Mutations in an antibody Fv against a YbaK/EbsC family protein

The binder covers a patch on a YbaK/EbsC family protein from Eubacteriales, made of a helix rich in charged side chains, the loop that follows it, and neighbouring strands and loops. Every statement about binding here is a prediction drawn from a modelled interface, with structures and outcomes alike computed rather than measured.

Target sequence: MSLEKAKTMSFLVDGEPILILTEGTAKVDNRKYKDLFHVKAKMIPFGEVEEYIGHAPGGVCPFGIKEGITVYLDESLKRFETVYPAAGNDHSAVRLTIAELEDVAGACGWIDVCKEILL

Starting Fv: VH: QVQLVQSGAEVKKPGASVKVSCKASGYTSTNSSINWMRQAPGQGLEWMGWISTSVGKATYADKFQGRVTFTLDTSISTAYMELSRLRSDDTAVYYCAREEYSDDGVYIEYWGQGTLVTVSS VL: DVVMTQSPLSLPVTLGQPASISCRSSQSLVEDDGINALHWYLQKPGQSPQLLIYLVSNLYSGVPDRFSGSGSGTDFTLKISRVEAEDVGVYYCMQEFDLPHTFGQGTKLEIK

Numbering is sequential along each chain. Binder residues carry the prefix VH or VL, and unprefixed residues belong to the target. Each candidate is made from and compared with the parent, the best design so far.

1. VH Y101L and VL F97L replace two aromatic residues. The CDR-H3 tyrosine lies against K32, D35 and D112 and hydrogen-bonds to D35, while the CDR-L3 phenylalanine bonds to K34 through its backbone. Swap in the leucines and the Fv ends up a far weaker predicted binder, with no reliable placement on the target. Losing the tyrosine's ring and hydroxyl is a plausible cause, although the two mutations cannot be separated.

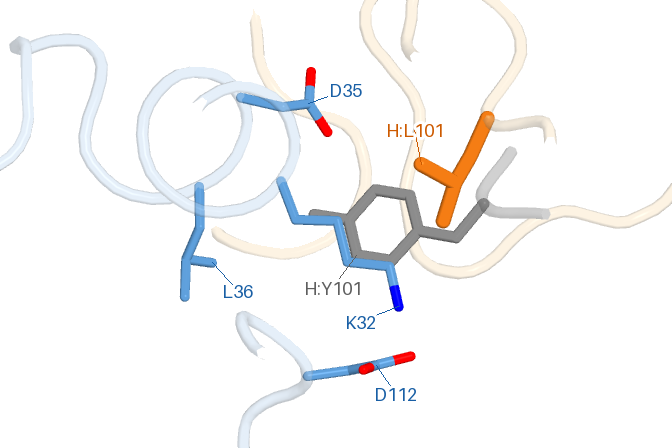
VH Y101L, with the old side chain in gray, the new one in orange, and target residues K32, D35, L36 and D112 in blue. Here and below, any dashes link polar atoms that lie close in one sampled model; the text counts only contacts that most of the models share.

2. VH S32N alters a serine that grazes D35, and VH W50Q removes a tryptophan that rests on D35 and H38 and hydrogen-bonds to H38. With both in place, this is likely a far poorer binder than the parent. Its contacts are uncertain. Glutamine can donate a hydrogen bond but may be a poor substitute for the broad indole face.

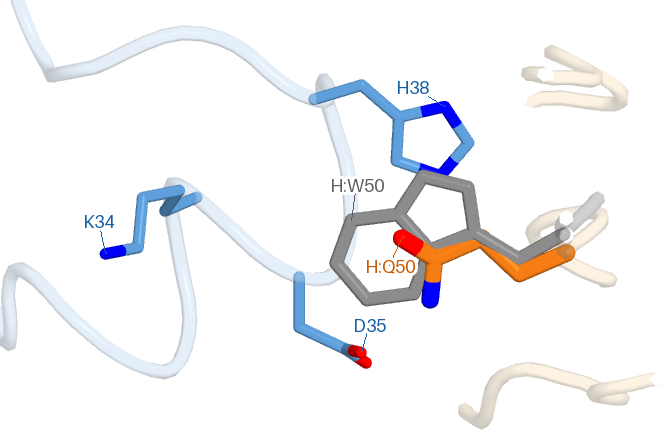
VH W50Q beside K34, D35 and H38.

3. VH S29Y enlarges a CDR-H1 residue that has no steady contact with the target. Relative to the parent, predicted binding deteriorates sharply. No dependable complex emerges, and the contacts do not explain the loss.

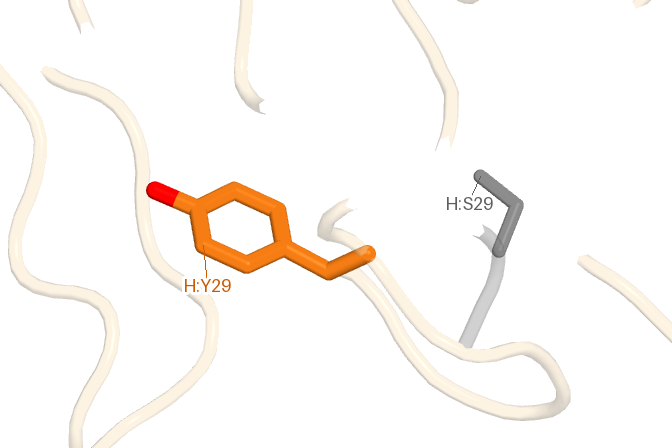
VH S29Y laid onto the parent's pose, with no target residue near enough to draw.

4. VH W50D puts an acid in place of the tryptophan over D35 and H38, and VH S54M lengthens a serine that brushes L36, W110 and I111. Make these changes and the modelled binder ends up far weaker, with no settled orientation. Lost ring packing and a negative charge beside D35 could both contribute, as could the methionine.

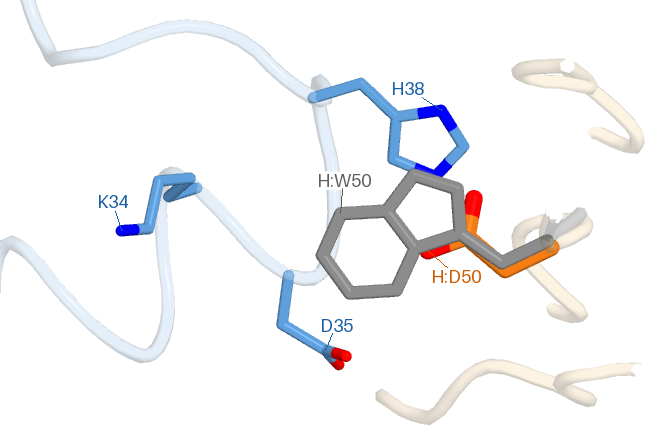
VH W50D laid onto the parent's pose, near K34, D35 and H38.

5. VH S33N changes a serine that hydrogen-bonds with D35 and H38. The candidate is likely a much poorer binder than the parent, and its interface cannot be modelled with confidence. Since asparagine is also polar, the result suggests that this position has little room for a larger side chain.

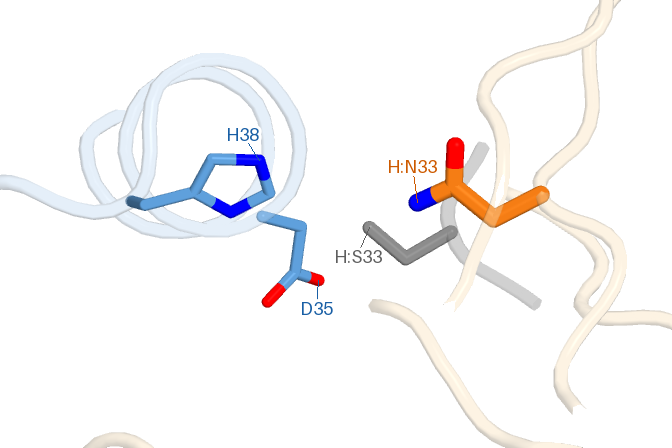
VH S33N beside D35 and H38.

6. VH S32R replaces the serine at the edge of D35, and VH W50F shrinks the ring that covers D35 and H38. Against the parent, computed binding deteriorates greatly, and no trustworthy pose remains. Phenylalanine stays aromatic but cannot donate the hydrogen bond to H38, though the bulky arginine may also be responsible.

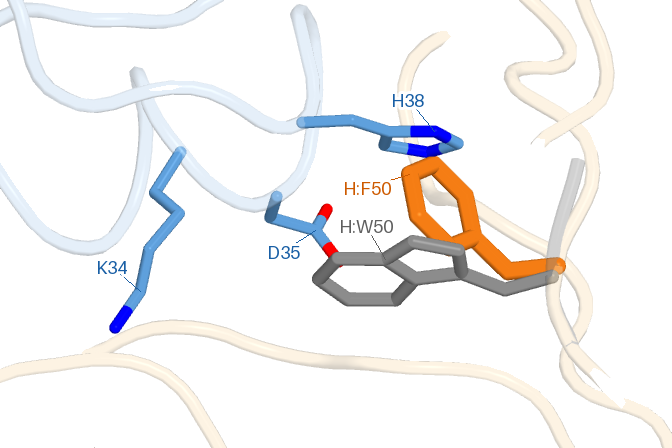
VH W50F laid onto the parent's pose, near K34, D35 and H38.

7. VH T59Y replaces a CDR-H2 threonine that both touches and hydrogen-bonds to H38. Swap in tyrosine and the Fv is predicted to end up far weaker, without a clear binding mode. Tyrosine holds its hydroxyl much farther from the backbone, so it probably misses the bond and crowds the histidine.

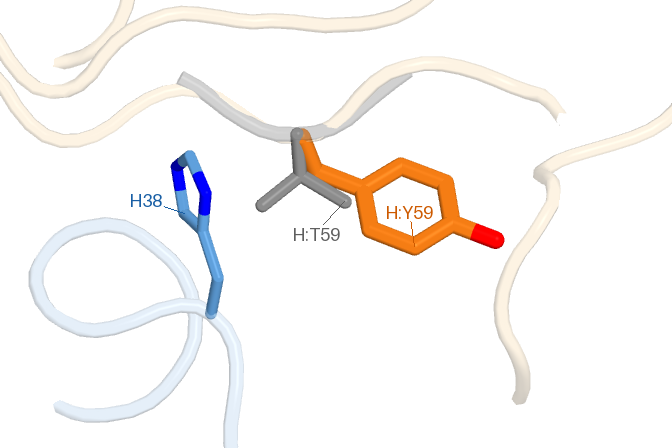
VH T59Y laid onto the parent's pose, near H38.

8. VL E96D shortens a CDR-L3 acid whose backbone hydrogen-bonds to K34. This is likely a better binder, and it becomes the parent. The aspartate keeps the backbone bond and adds a salt bridge to R31. That arginine also gains a salt bridge with VL E31 and a bond to the backbone of VH V106, while losing its bridge to VL D33. The shorter acid seems to favor a better arrangement around R31.

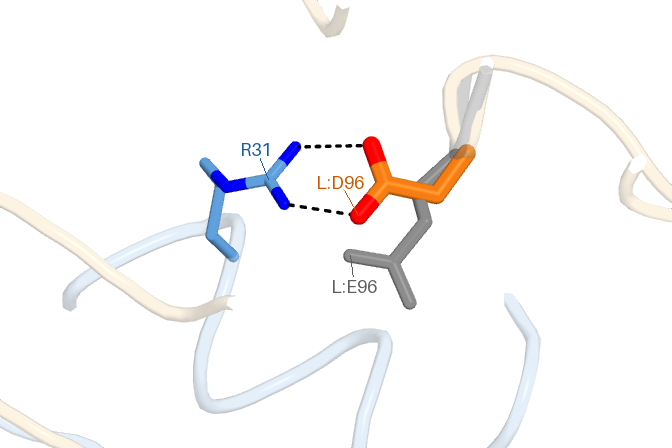
VL E96D beside R31.

9. VH E99V removes a CDR-H3 acid lying close to the like-charged D35, and VL L99I reshapes a leucine that just reaches H38. Relative to the parent, predicted binding improves, and both mutations are carried forward. Each new residue touches the same neighbour only lightly. VH W50 gains packing against K34 and VH V55 against F37, while VH S33 loses its hydrogen bonds to D35. Relief of charge repulsion is the likeliest reason, although neither mutation is tested alone.

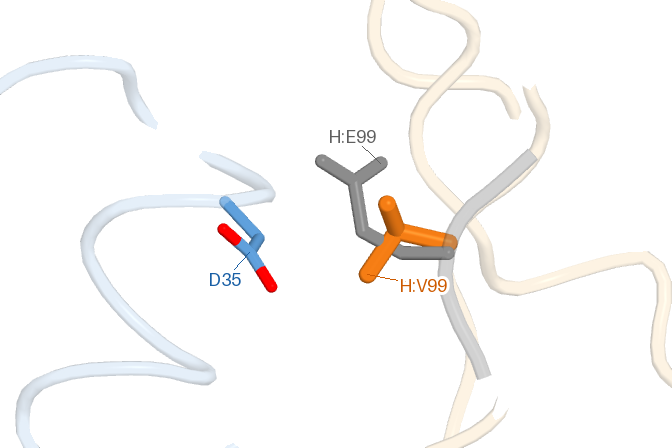
VH E99V beside D35.

10. VH S33T adds a methyl group to the serine now resting on D35, and VL F97W enlarges the residue whose backbone bonds to K34. Introduce the pair and the modelled binder ends up weaker, so the parent stays. The threonine hydrogen-bonds to the D35 backbone and the tryptophan keeps the K34 bond, but VH N31 loses its packing against L36, as does VH V55 against Y72. Added bulk at either site may shift the fit.

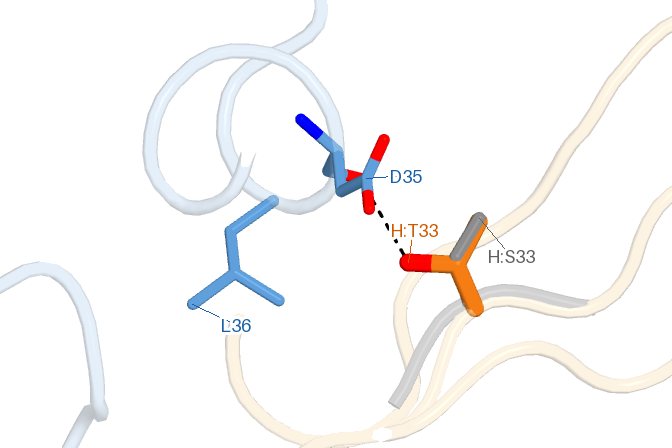
VH S33T beside D35 and L36.

11. VH D103N neutralizes an aspartate on the fringe of E116, and VL L55Y replaces a CDR-L2 leucine lying against R31. The result is likely a better binder and becomes the parent. The asparagine still skims E116, and the tyrosine lies against R31. VH S33 regains a hydrogen bond to D35 and VH Y101 regains packing there, though the bridge from VL D96 to R31 is lost. Less repulsion near E116, an aromatic face beside the arginine, or both may account for the gain.

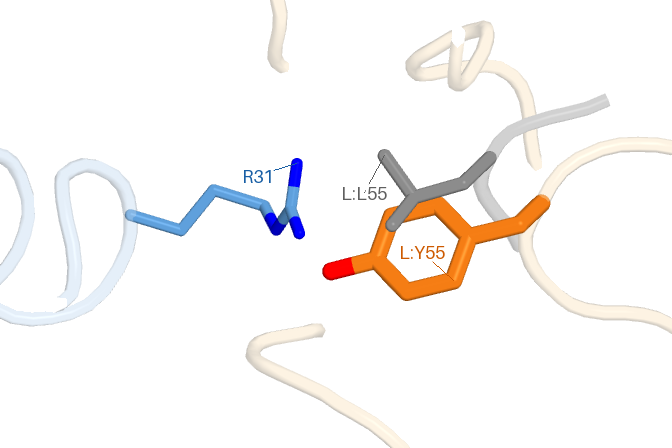
VL L55Y beside R31.

12. VH I51Y alters a residue in marginal contact with H38. VH Y101K replaces the tyrosine that nestles among K32, D35, L36 and D112 and hydrogen-bonds to D35. Relative to the parent, expected binding deteriorates. The new tyrosine hardly engages H38, while the lysine forms a salt bridge with D35 but keeps packing only against K32. An ion pair apparently does not repay the lost ring contacts, though VH I51Y may share the blame.

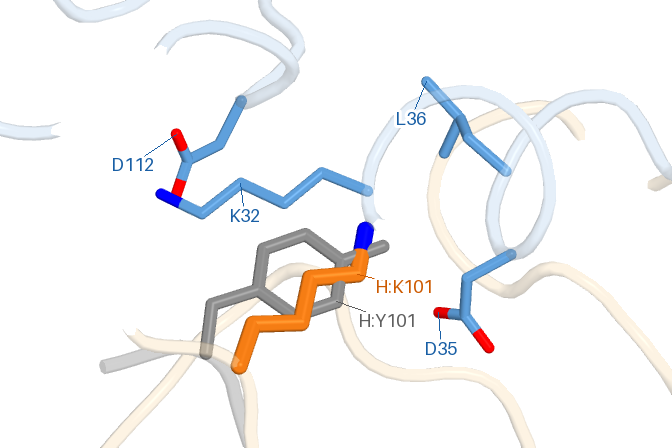
VH Y101K among K32, D35, L36 and D112.

13. VH Y101E replaces the same D35-bonded tyrosine with an acid, and VL F97G strips the side chain from a backbone partner of K34. Swap these in and the Fv ends up far weaker in the prediction, with no credible pose. Glutamate would give up the ring and face the acidic D35 and D112, and glycine may loosen CDR-L3.

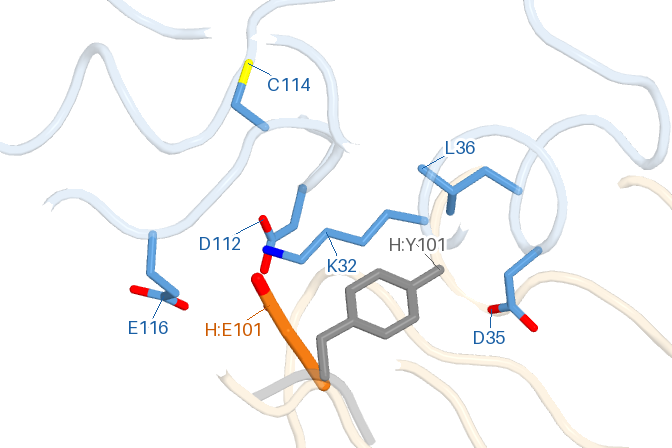
VH Y101E laid onto the parent's pose, near K32, D35, L36, D112, C114 and E116.

14. VH S32Y enlarges the serine that grazes D35, and VH T59H replaces the threonine bonded to H38. Together they likely make a far poorer binder than the parent, and the new contacts are unresolved. Histidine, like tyrosine before it, may be too large at VH position 59, but the effect of VH S32Y cannot be set apart.

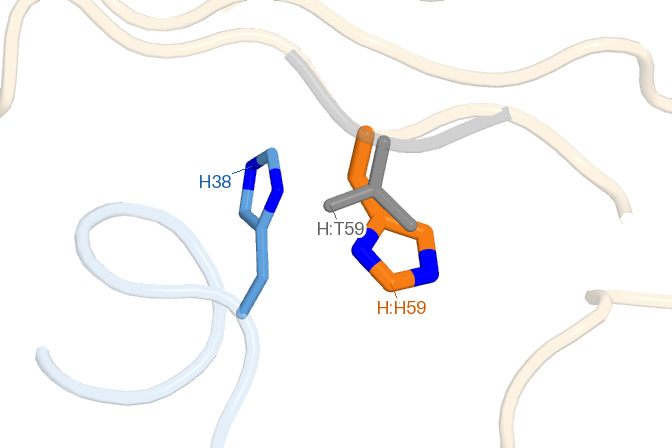
VH T59H laid onto the parent's pose, near H38.

15. VH S52M changes a CDR-H2 serine that sits against L36 and hydrogen-bonds to its backbone. Compared with the parent, modelled binding deteriorates steeply, leaving no reliable complex. Methionine lacks the hydroxyl and is probably too long for such a close approach to the target's main chain.

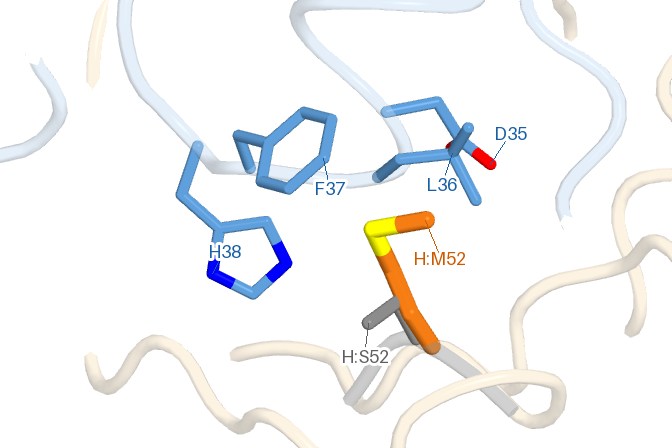
VH S52M laid onto the parent's pose, near D35, L36, F37 and H38.

16. VH S52F puts a ring in place of that L36-bonded serine, and VL D33Y removes a CDR-L1 acid that forms a salt bridge with R31 in the current parent. Add both and the predicted binder ends up far weaker, its placement uncertain. The result fits a need for a small polar residue at VH position 52, and losing the charge pair may add to the cost.

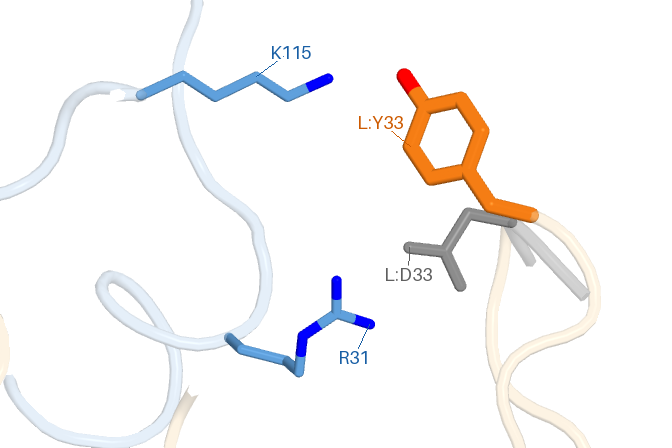
VL D33Y laid onto the parent's pose, near R31 and K115.

The best design overall is candidate 11, which carries VH E99V, VH D103N, VL L55Y, VL E96D and VL L99I. It is predicted to bind far better than the starting Fv, and its interface is modelled with moderate confidence.

Final Fv: VH: QVQLVQSGAEVKKPGASVKVSCKASGYTSTNSSINWMRQAPGQGLEWMGWISTSVGKATYADKFQGRVTFTLDTSISTAYMELSRLRSDDTAVYYCARVEYSNDGVYIEYWGQGTLVTVSS VL: DVVMTQSPLSLPVTLGQPASISCRSSQSLVEDDGINALHWYLQKPGQSPQLLIYYVSNLYSGVPDRFSGSGSGTDFTLKISRVEAEDVGVYYCMQDFDIPHTFGQGTKLEIK

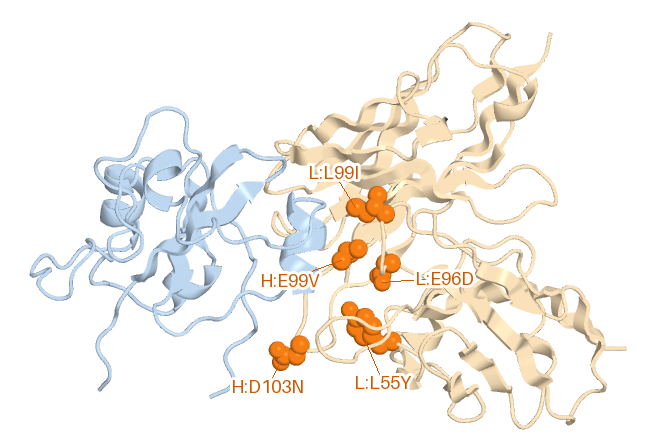
The final complex, with the target in pale blue, the binder in pale orange, and side chains that differ from the start as orange spheres.

The predictions favor a binder that closely fits the target from D35 to H38, using aromatic residues that can also hydrogen-bond. VH W50 spans K34, D35 and H38, and VH Y101 covers K32, D35, L36 and D112. Every candidate replacing either ranks lower, though each carries a second mutation. Around them, small hydroxyl-bearing residues are preferred: VH S33 at D35, VH S52 at the L36 backbone and VH T59 at H38.

On the basic side of the patch, the favored design meets R31 and K34 with the acid VL E31, adds VL D33 and the ring of VL Y55 at R31, and holds K34 through the backbones of VL D96 and VL F97. Aspartate is preferred to glutamate at VL position 96. Near the acidic D35 and E116, paired mutations point toward neutral residues at VH positions 99 and 103. The predictions argue against placing acids opposite the target's acids, giving up the central aromatic rings, or adding bulk at VH positions 29, 33, 52 and 59.